# Side-chain substitutions in a minibinder against an archaeal MarR-type protein

The target was an HTH MarR-type domain-containing protein from Candidatus Thorarchaeota, and the sequence used may represent a single domain of it. Its site was largely helical, with hydrophobic patches bordered by charged and polar residues.

Target sequence: MAFQLPGSALVVLRSLARSGPMSPKEITSTTKLPPRTVSSAIKRLSRLRLLRRVPDLQDMRKCLYGPNLEVAKEMVTKYGSDSMVAVQLSLILAVR

Starting minibinder, 88 residues: MSIREKIIKEVRELVKELRKELKKKGASEEEIFIAEGYGEFLIKYLRRLPKKTINAILNILESFSSSPKIKRLVKKIRKDFEEYLKEQ

In silico complex, binder last:
Amino acid sequence: MAFQLPGSALVVLRSLARSGPMSPKEITSTTKLPPRTVSSAIKRLSRLRLLRRVPDLQDMRKCLYGPNLEVAKEMVTKYGSDSMVAVQLSLILAVR
Amino acid sequence: MSIREKIIKEVRELVKELRKELKKKGASEEEIFIAEGYGEFLIKYLRRLPKKTINAILNILESFSSSPKIKRLVKKIRKDFEEYLKEQ
């Protein structure tokens, strides 16, 4: 079955890959997406195991999200490099 | 010039125009990167991607802007892509 990520989820995942772990508030600020859109994107990405939680060493009450690039690589392999989701994740994986 | 080379040039022009329009709209660097990434991926893998995937990429690229210029560029690429498929 070929599926694809919503554009907002891909933007969020890219921001985390580029900027490192961020809180939902920081993701909203960086991506310029509405807060509800960021929340939905985080939910979607979490269900797909494309996010990991990272403690914030400066404020341990905060929960940061980072990308799970190993799961992204696994998904590219699983769905085949010519599938839409693999294309999308390959855009994320190509940078660093 | 081959039809494939023509498509590549057209996709490069599309990406250039999308970057301009997205910057004018204040789009995030992430959104601009993704738009450019789809275009570069299409250029790199035109010969290997299924028709469905190429069409999905073109639909996504068109969705970044409603401008007539973007619509015309995407329409031209779709036309040339159909010609490319006939040559296969």
């Amino acid at each position: 079955m070929a599926f694809q990520l919503p554009g907002s989820a891909l933007v969020v995942l890219r921001s985390l890959a580029r900027s490192g772990p961020m809180s939902p508030k920081e993701i909203t600020s960086t991506t310029k997406l509405p807060p509800r859109t960021v929340s939905s994107a985080i939910k979607r990405l979490s269900r797909l195991r494309l996010l990991r939680r990272v403690p914030d060493l400066q404020d341990m009450r905060k929960c940061l999200y980072g990308p799970n690039l190993e799961v992204a690589k696994e998904m590219v392999t699983k769905y085949g490099s010519d599938s839409m989701v693999a294309v999308q994740l390959s855009l994320i994986l190509a940078v660093r | 010039m081959s039809i494939r080379e023509k498509i590549i040039k057209e996709v490069r022009e599309l990406v250039k125009e999308l970057r301009k329009e997205l910057k004018k709209k204040g789009a995030s660097e992430e959104e601009i990167f993704i738009a450019e990434g789809y275009g570069e991926f299409l250029i790199k893998y035109l010969r290997r991607l299924p028709k469905k995937t190429i069409n999905a990429i073109l639909n996504i690229l068109e969705s970044f802007s409603s401008s007539p210029k973007i619509k015309r560029l995407v329409k031209k690429i779709r036309k040339d892509f159909e010609e490319y498929l006939k040559e296969q």

In the starting design, binder helix 2 ran across target Leu10, Val11, Arg14, Val87 and Leu91, while the following loop and helix 3 met target Asp82 and Met84. All structures, and all gains, losses and neutral effects described here, were computed rather than measured. Every substitution was made in the binder, and each candidate was built from and compared with the running best, initially the starting design.

## 1. Ser28Tyr

Ser28, in the loop before helix 2, rested against target Thr31. With Ser28Tyr, the binder was predicted to bind much less tightly. The tyrosine reached target Val11, Thr30 and Thr31 and hydrogen-bonded to Ser15, but binder Gly26 lost its backbone hydrogen bond to target Lys32. The bulky ring may have displaced the loop, at a cost that its new contacts did not repay.

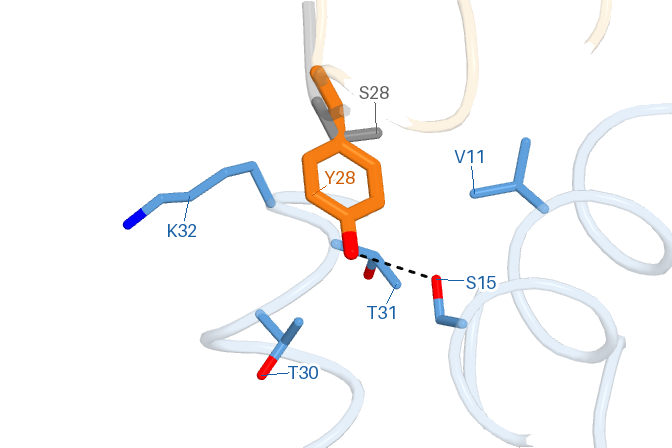
Ser28Tyr near target Val11, Ser15, Thr30, Thr31 and Lys32, with the old side chain gray, the new one orange and target residues blue. The close-ups each come from a single predicted structure, whose polar contacts are dashed; some don't hold up in repeat predictions, and the text doesn't count them.

## 2. Phe41Leu, Leu49Gln and Ile60Val

Phe41 in helix 2 lay against target Val87 and Leu91, loop residue Leu49 touched Asp82, and Ile60 in helix 3 grazed Gln4 and Met84. Given these substitutions, the candidate was expected to fall far short of the running best. All three positions kept their partners, and Gln49 added a hydrogen bond to the backbone of target Ser81. The contacts did not explain the loss.

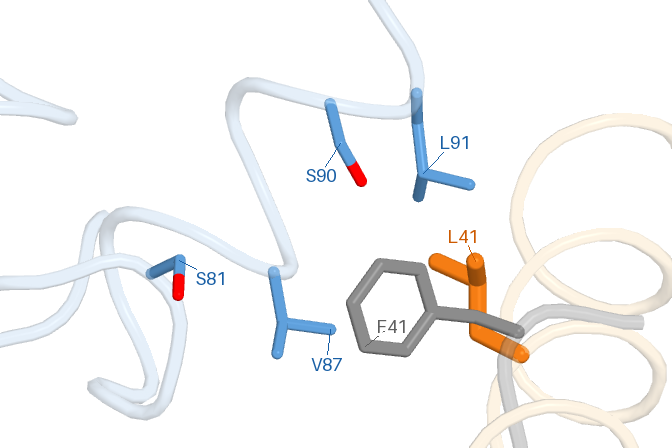
Phe41Leu beside target Val87, Ser90 and Leu91.

## 3. Glu36Val

Glu36, in helix 2, had no stable contact with the target. The predicted outcome of Glu36Val was essentially no change in affinity. Valine made no lasting contact either, which probably explained the tolerance, and the starting design remained the running best.

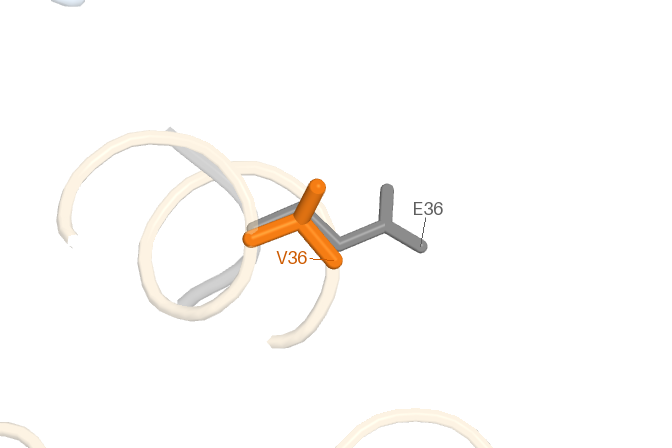
Glu36Val, with no target residue near enough to be drawn.

## 4. Ile34Glu

Ile34, in helix 2, nestled against target Leu10 and Val11. With Ile34Glu, the modelled binding was far weaker, and the binder could no longer be placed reliably on the target. Burying a carboxylate against two aliphatic side chains would strip it of water without supplying a polar partner, a likely cause of the loss.

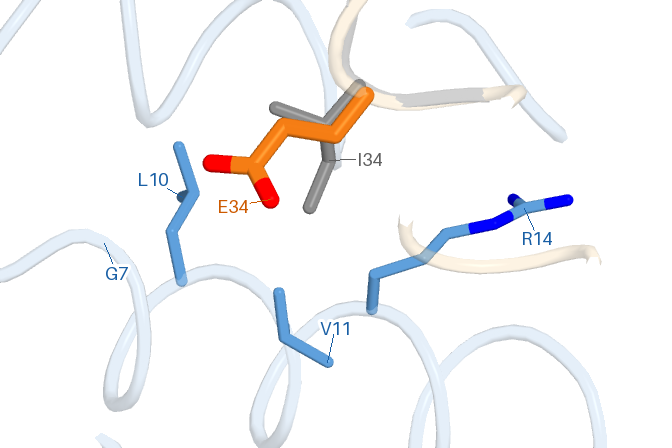
Ile34Glu, with the variant laid onto the earlier design's pose, near target Leu10, Val11 and Arg14.

## 5. Ser28Glu

Ser28, still against target Thr31, was next replaced by glutamate. This candidate was expected to bind far less well than the running best. Glu28 leaned on target Lys32 instead, without forming a salt bridge, and the hydrogen bond from binder Gly26 again disappeared. Two chemically different, larger residues had thus fared alike, suggesting that the loop had little room here.

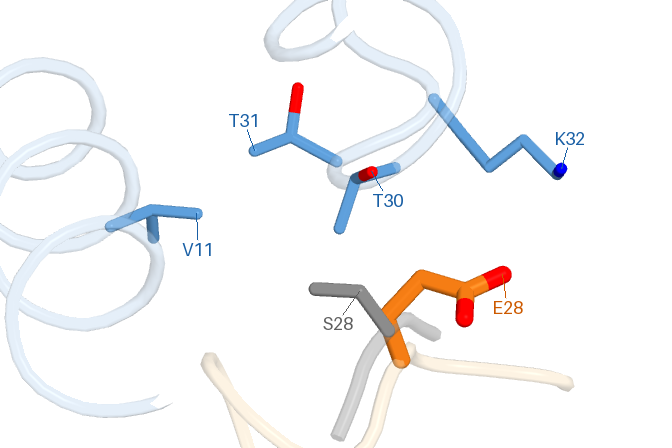
Ser28Glu near target Thr30, Thr31 and Lys32.

## 6. Pro50Ser

Pro50, in the loop before helix 3, sat against target Asp82. For Pro50Ser, the prediction was a gain of affinity. Ser50 hydrogen-bonded to Asp82 through both backbone and side chain, and binder Thr53 gained a further bond to the same residue. Proline has neither a backbone NH nor a hydroxyl, so serine probably helped by offering donors to the carboxylate. This candidate became the running best.

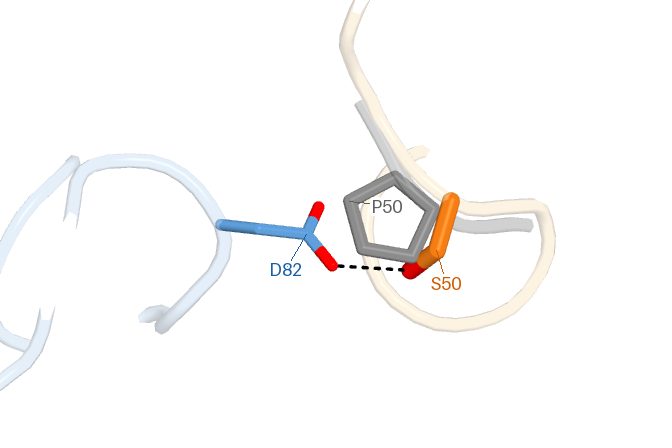
Pro50Ser beside target Asp82.

## 7. Leu49Arg

In the running best, loop residue Leu49 only brushed target Ser81 and Asp82. With Leu49Arg, the binder was predicted to hold the target much less tightly. Despite the nearby acid, arginine found no steady partner. Binder Tyr45 and Ile60 gained contacts, but the newly acquired hydrogen bonds from Ser50 and Thr53 to Asp82 vanished. Leucine may therefore have served to hold the loop in position.

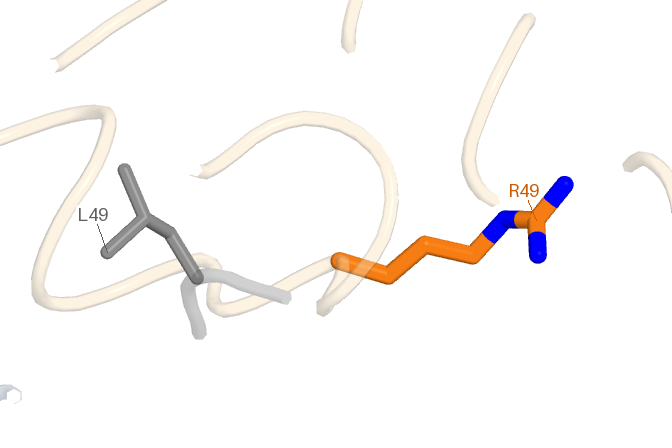
Leu49Arg, with the old binder laid onto the new pose and no target residue close enough to be drawn.

## 8. Glu30Gln, Phe33Leu and Ile57Gln

In helix 2, Glu30 contacted target Arg14 and Ser15, and Phe33 lay on Arg14; in helix 3, Ile57 touched Met84. Given the three substitutions, the candidate was expected to trail the running best by a wide margin. No dependable pose emerged. Removing a negative charge near arginine or placing an amide against methionine could each have contributed, but the effects could not be separated.

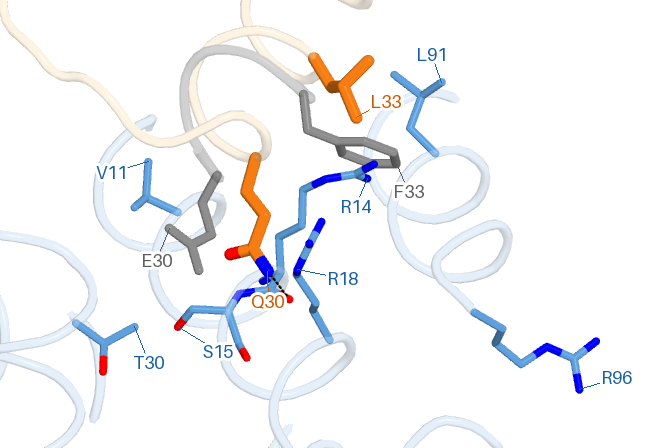
Glu30Gln and Phe33Leu near target Arg14, Ser15, Arg18 and Leu91.

## 9. Gly26Asn, Glu30Gln and Phe41Leu

Loop residue Gly26 now barely reached target Lys32, while Glu30 met Arg14 and Ser15, and Phe41 met Val87 and Leu91. The predicted outcome of substituting all three was a large loss of affinity. Gln30 and Leu41 kept the same neighbours, and Asn26 made a backbone hydrogen bond to Lys32. Both Glu30Gln and Phe41Leu had appeared in earlier unfavourable combinations, but neither could be singled out here.

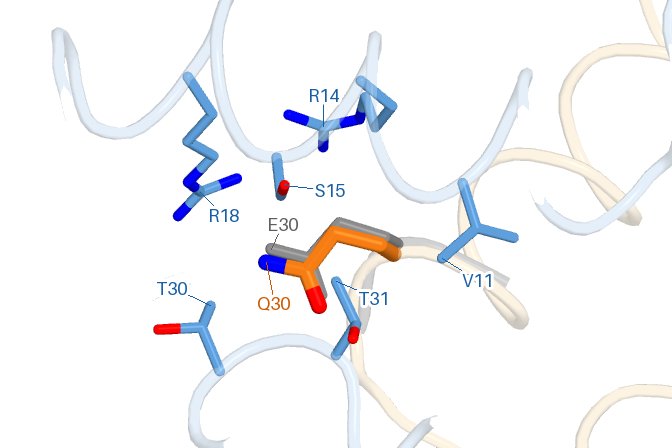
Glu30Gln among target Arg14, Ser15 and Arg18.

## 10. Glu30Asp

Glu30, against target Arg14 and Ser15, was shortened by one methylene group. With Glu30Asp, the binder was predicted to bind more tightly. Aspartate kept both contacts and formed salt bridges with target Arg14 and Arg18, while binder Ile34 shifted from Val11 toward Arg14. The shorter side chain seemed to set its charge better between the two arginines, and the substitution joined Pro50Ser in the running best.

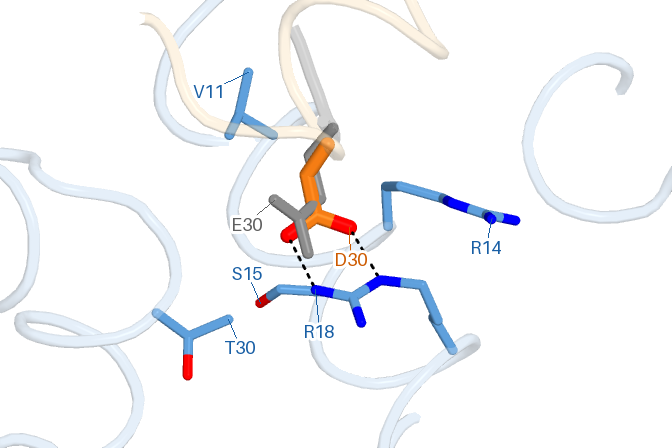
Glu30Asp beside target Arg14, Ser15 and Arg18.

## 11. Glu13Lys

Glu13, in helix 1, did not engage the target steadily. Given Glu13Lys, the candidate was expected roughly to equal the running best. Lysine was just as uninvolved, so the charge reversal probably lay too far from the interface to matter. It was not retained.

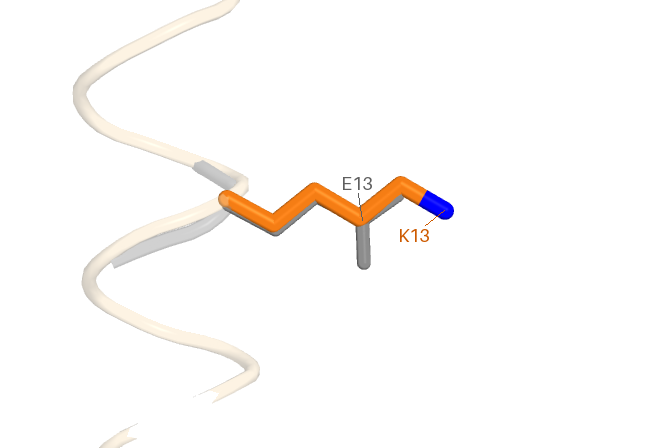
Glu13Lys, with no target residue within drawing range.

## 12. Phe41Leu

Phe41, resting on target Val87 and Leu91, was now substituted alone. For Phe41Leu, the computed outcome was a large loss of affinity. Leucine touched the same two residues, and binder Ile57 gained a contact with Val87, so the contacts offered no explanation. A poorer fit was one possibility. The substitution could have accounted for the losses of candidates 2 and 9, although it did not clear their other changes.

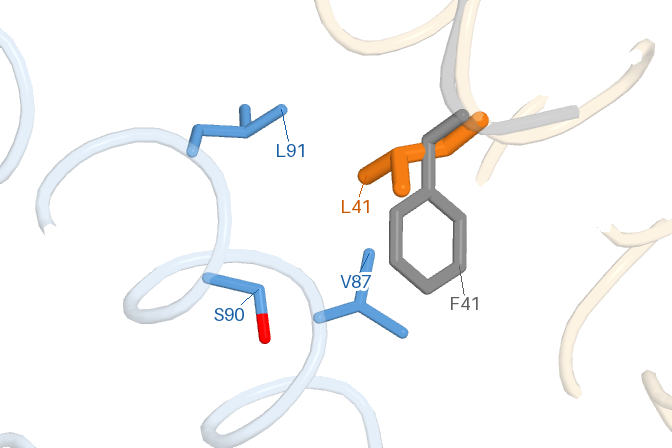
Phe41Leu against target Val87, Ser90 and Leu91.

## 13. Phe33Ala, Ala56Gly and Ile60Asn

Phe33 lay on target Arg14; in helix 3, Ala56 touched Met84, and Ile60 skimmed Gln4 and Met84. With these three substitutions, the modelled binding became tighter. Ala33 still met Arg14, Gly56 scarcely reached Met84, and Asn60 hydrogen-bonded to Gln4. Binder Glu29, Ile34 and Ile57 gained contacts with target Arg18, Val11 and Val87, respectively, while binder Tyr38 lost one with Leu10. Smaller side chains may have let the helices settle closer, or the new hydrogen bond may have helped, but no substitution was isolated. All three were carried forward.

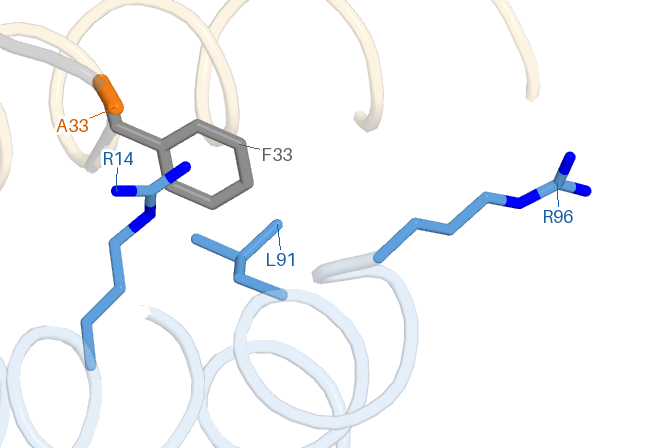
Phe33Ala near target Arg14, Leu91 and Arg96.

## 14. Phe41Ile

Phe41 still rested on target Val87 and Leu91. Given Phe41Ile, the candidate was expected to bind about as well as the running best, which stayed unchanged. Isoleucine kept both contacts, and binder Leu49 came against target Asp82. An aromatic ring was thus apparently dispensable. Since leucine has the same size as isoleucine, their different outcomes might have reflected branching, or the three substitutions adopted in between.

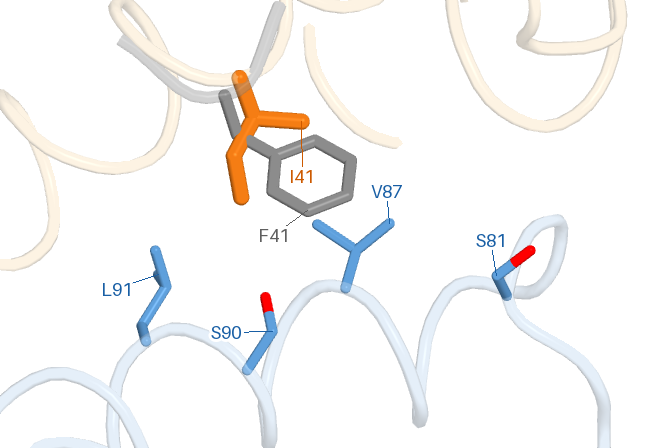
Phe41Ile beside target Val87, Ser90 and Leu91.

## 15. Asn60Asp

Asn60, in helix 3, was hydrogen-bonded to target Gln4. The prediction for Asn60Asp was little or no change in affinity. Aspartate preserved the bond, probably because either side chain can accept one from a glutamine amide. The added charge brought no evident advantage, and asparagine was kept.

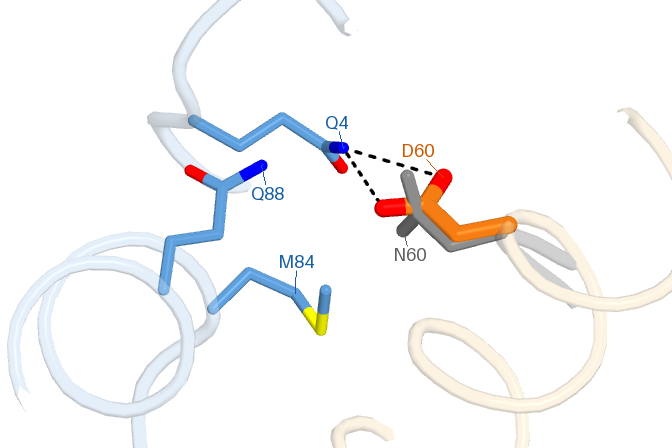
Asn60Asp near target Gln4, Met84 and Gln88.

## 16. Glu31His

Glu31, early in helix 2, touched target Val11. With Glu31His, the binder was predicted to bind about as tightly as before. Histidine maintained the contact, and binder Ser28 gained one with target Lys32. This contact with valine seemed not to depend on charge, and the substitution was not adopted.

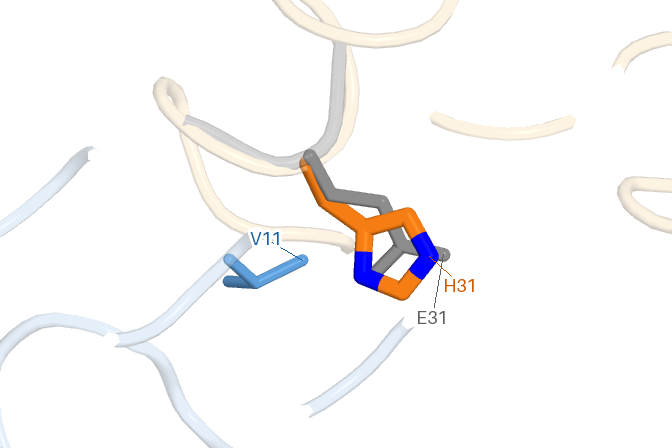
Glu31His against target Val11.

## The final design and the requirements of the site

The best design overall was candidate 13, carrying Glu30Asp, Phe33Ala, Pro50Ser, Ala56Gly and Ile60Asn. It was predicted to bind far better than the starting design, through a confidently modelled interface.

Final sequence: MSIREKIIKEVRELVKELRKELKKKGASEDEIAIAEGYGEFLIKYLRRLSKKTINGILNNLESFSSSPKIKRLVKKIRKDFEEYLKEQ

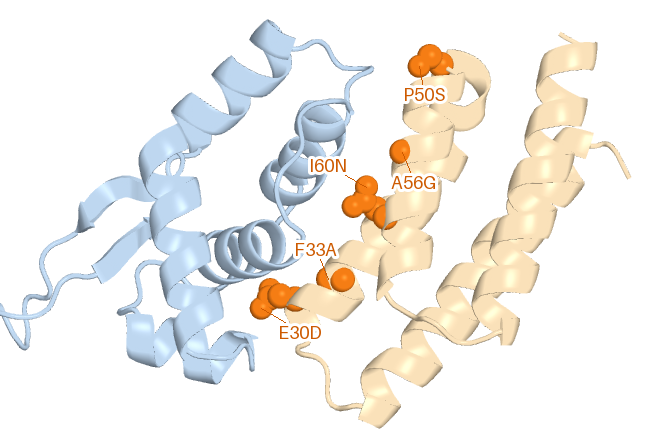
The final complex, with the target pale blue, the binder pale orange and the side chains that differ from the start as orange spheres.

The predictions favoured a hydrophobic centre with polar anchors on either side. In the centre, binder Ile34 covered target Leu10 and Val11, and position 41 met Val87 and Leu91 with phenylalanine or isoleucine. Binder Tyr38, hydrogen-bonded to target Gln88, and Ile57, against Met84 and Val87, completed this surface, although neither was varied alone.

On one side, the predictions favoured a short acid at binder position 30 for target Arg14 and Arg18, with a small residue at 28. On the other, they favoured hydrogen-bond donors, binder Ser50 and Thr53, around target Asp82, and accepted asparagine or aspartate at 60 opposite target Gln4. Small residues at binder positions 33 and 56 were favoured only as part of a combination, while 13, 31 and 36 tolerated the changes tried. The choices predicted to be worth avoiding in the binder were an acid at 34, larger side chains at 28, leucine at 41 and arginine at 49, along with any trade of the hydrogen bonds to target Asp82 for new contacts elsewhere.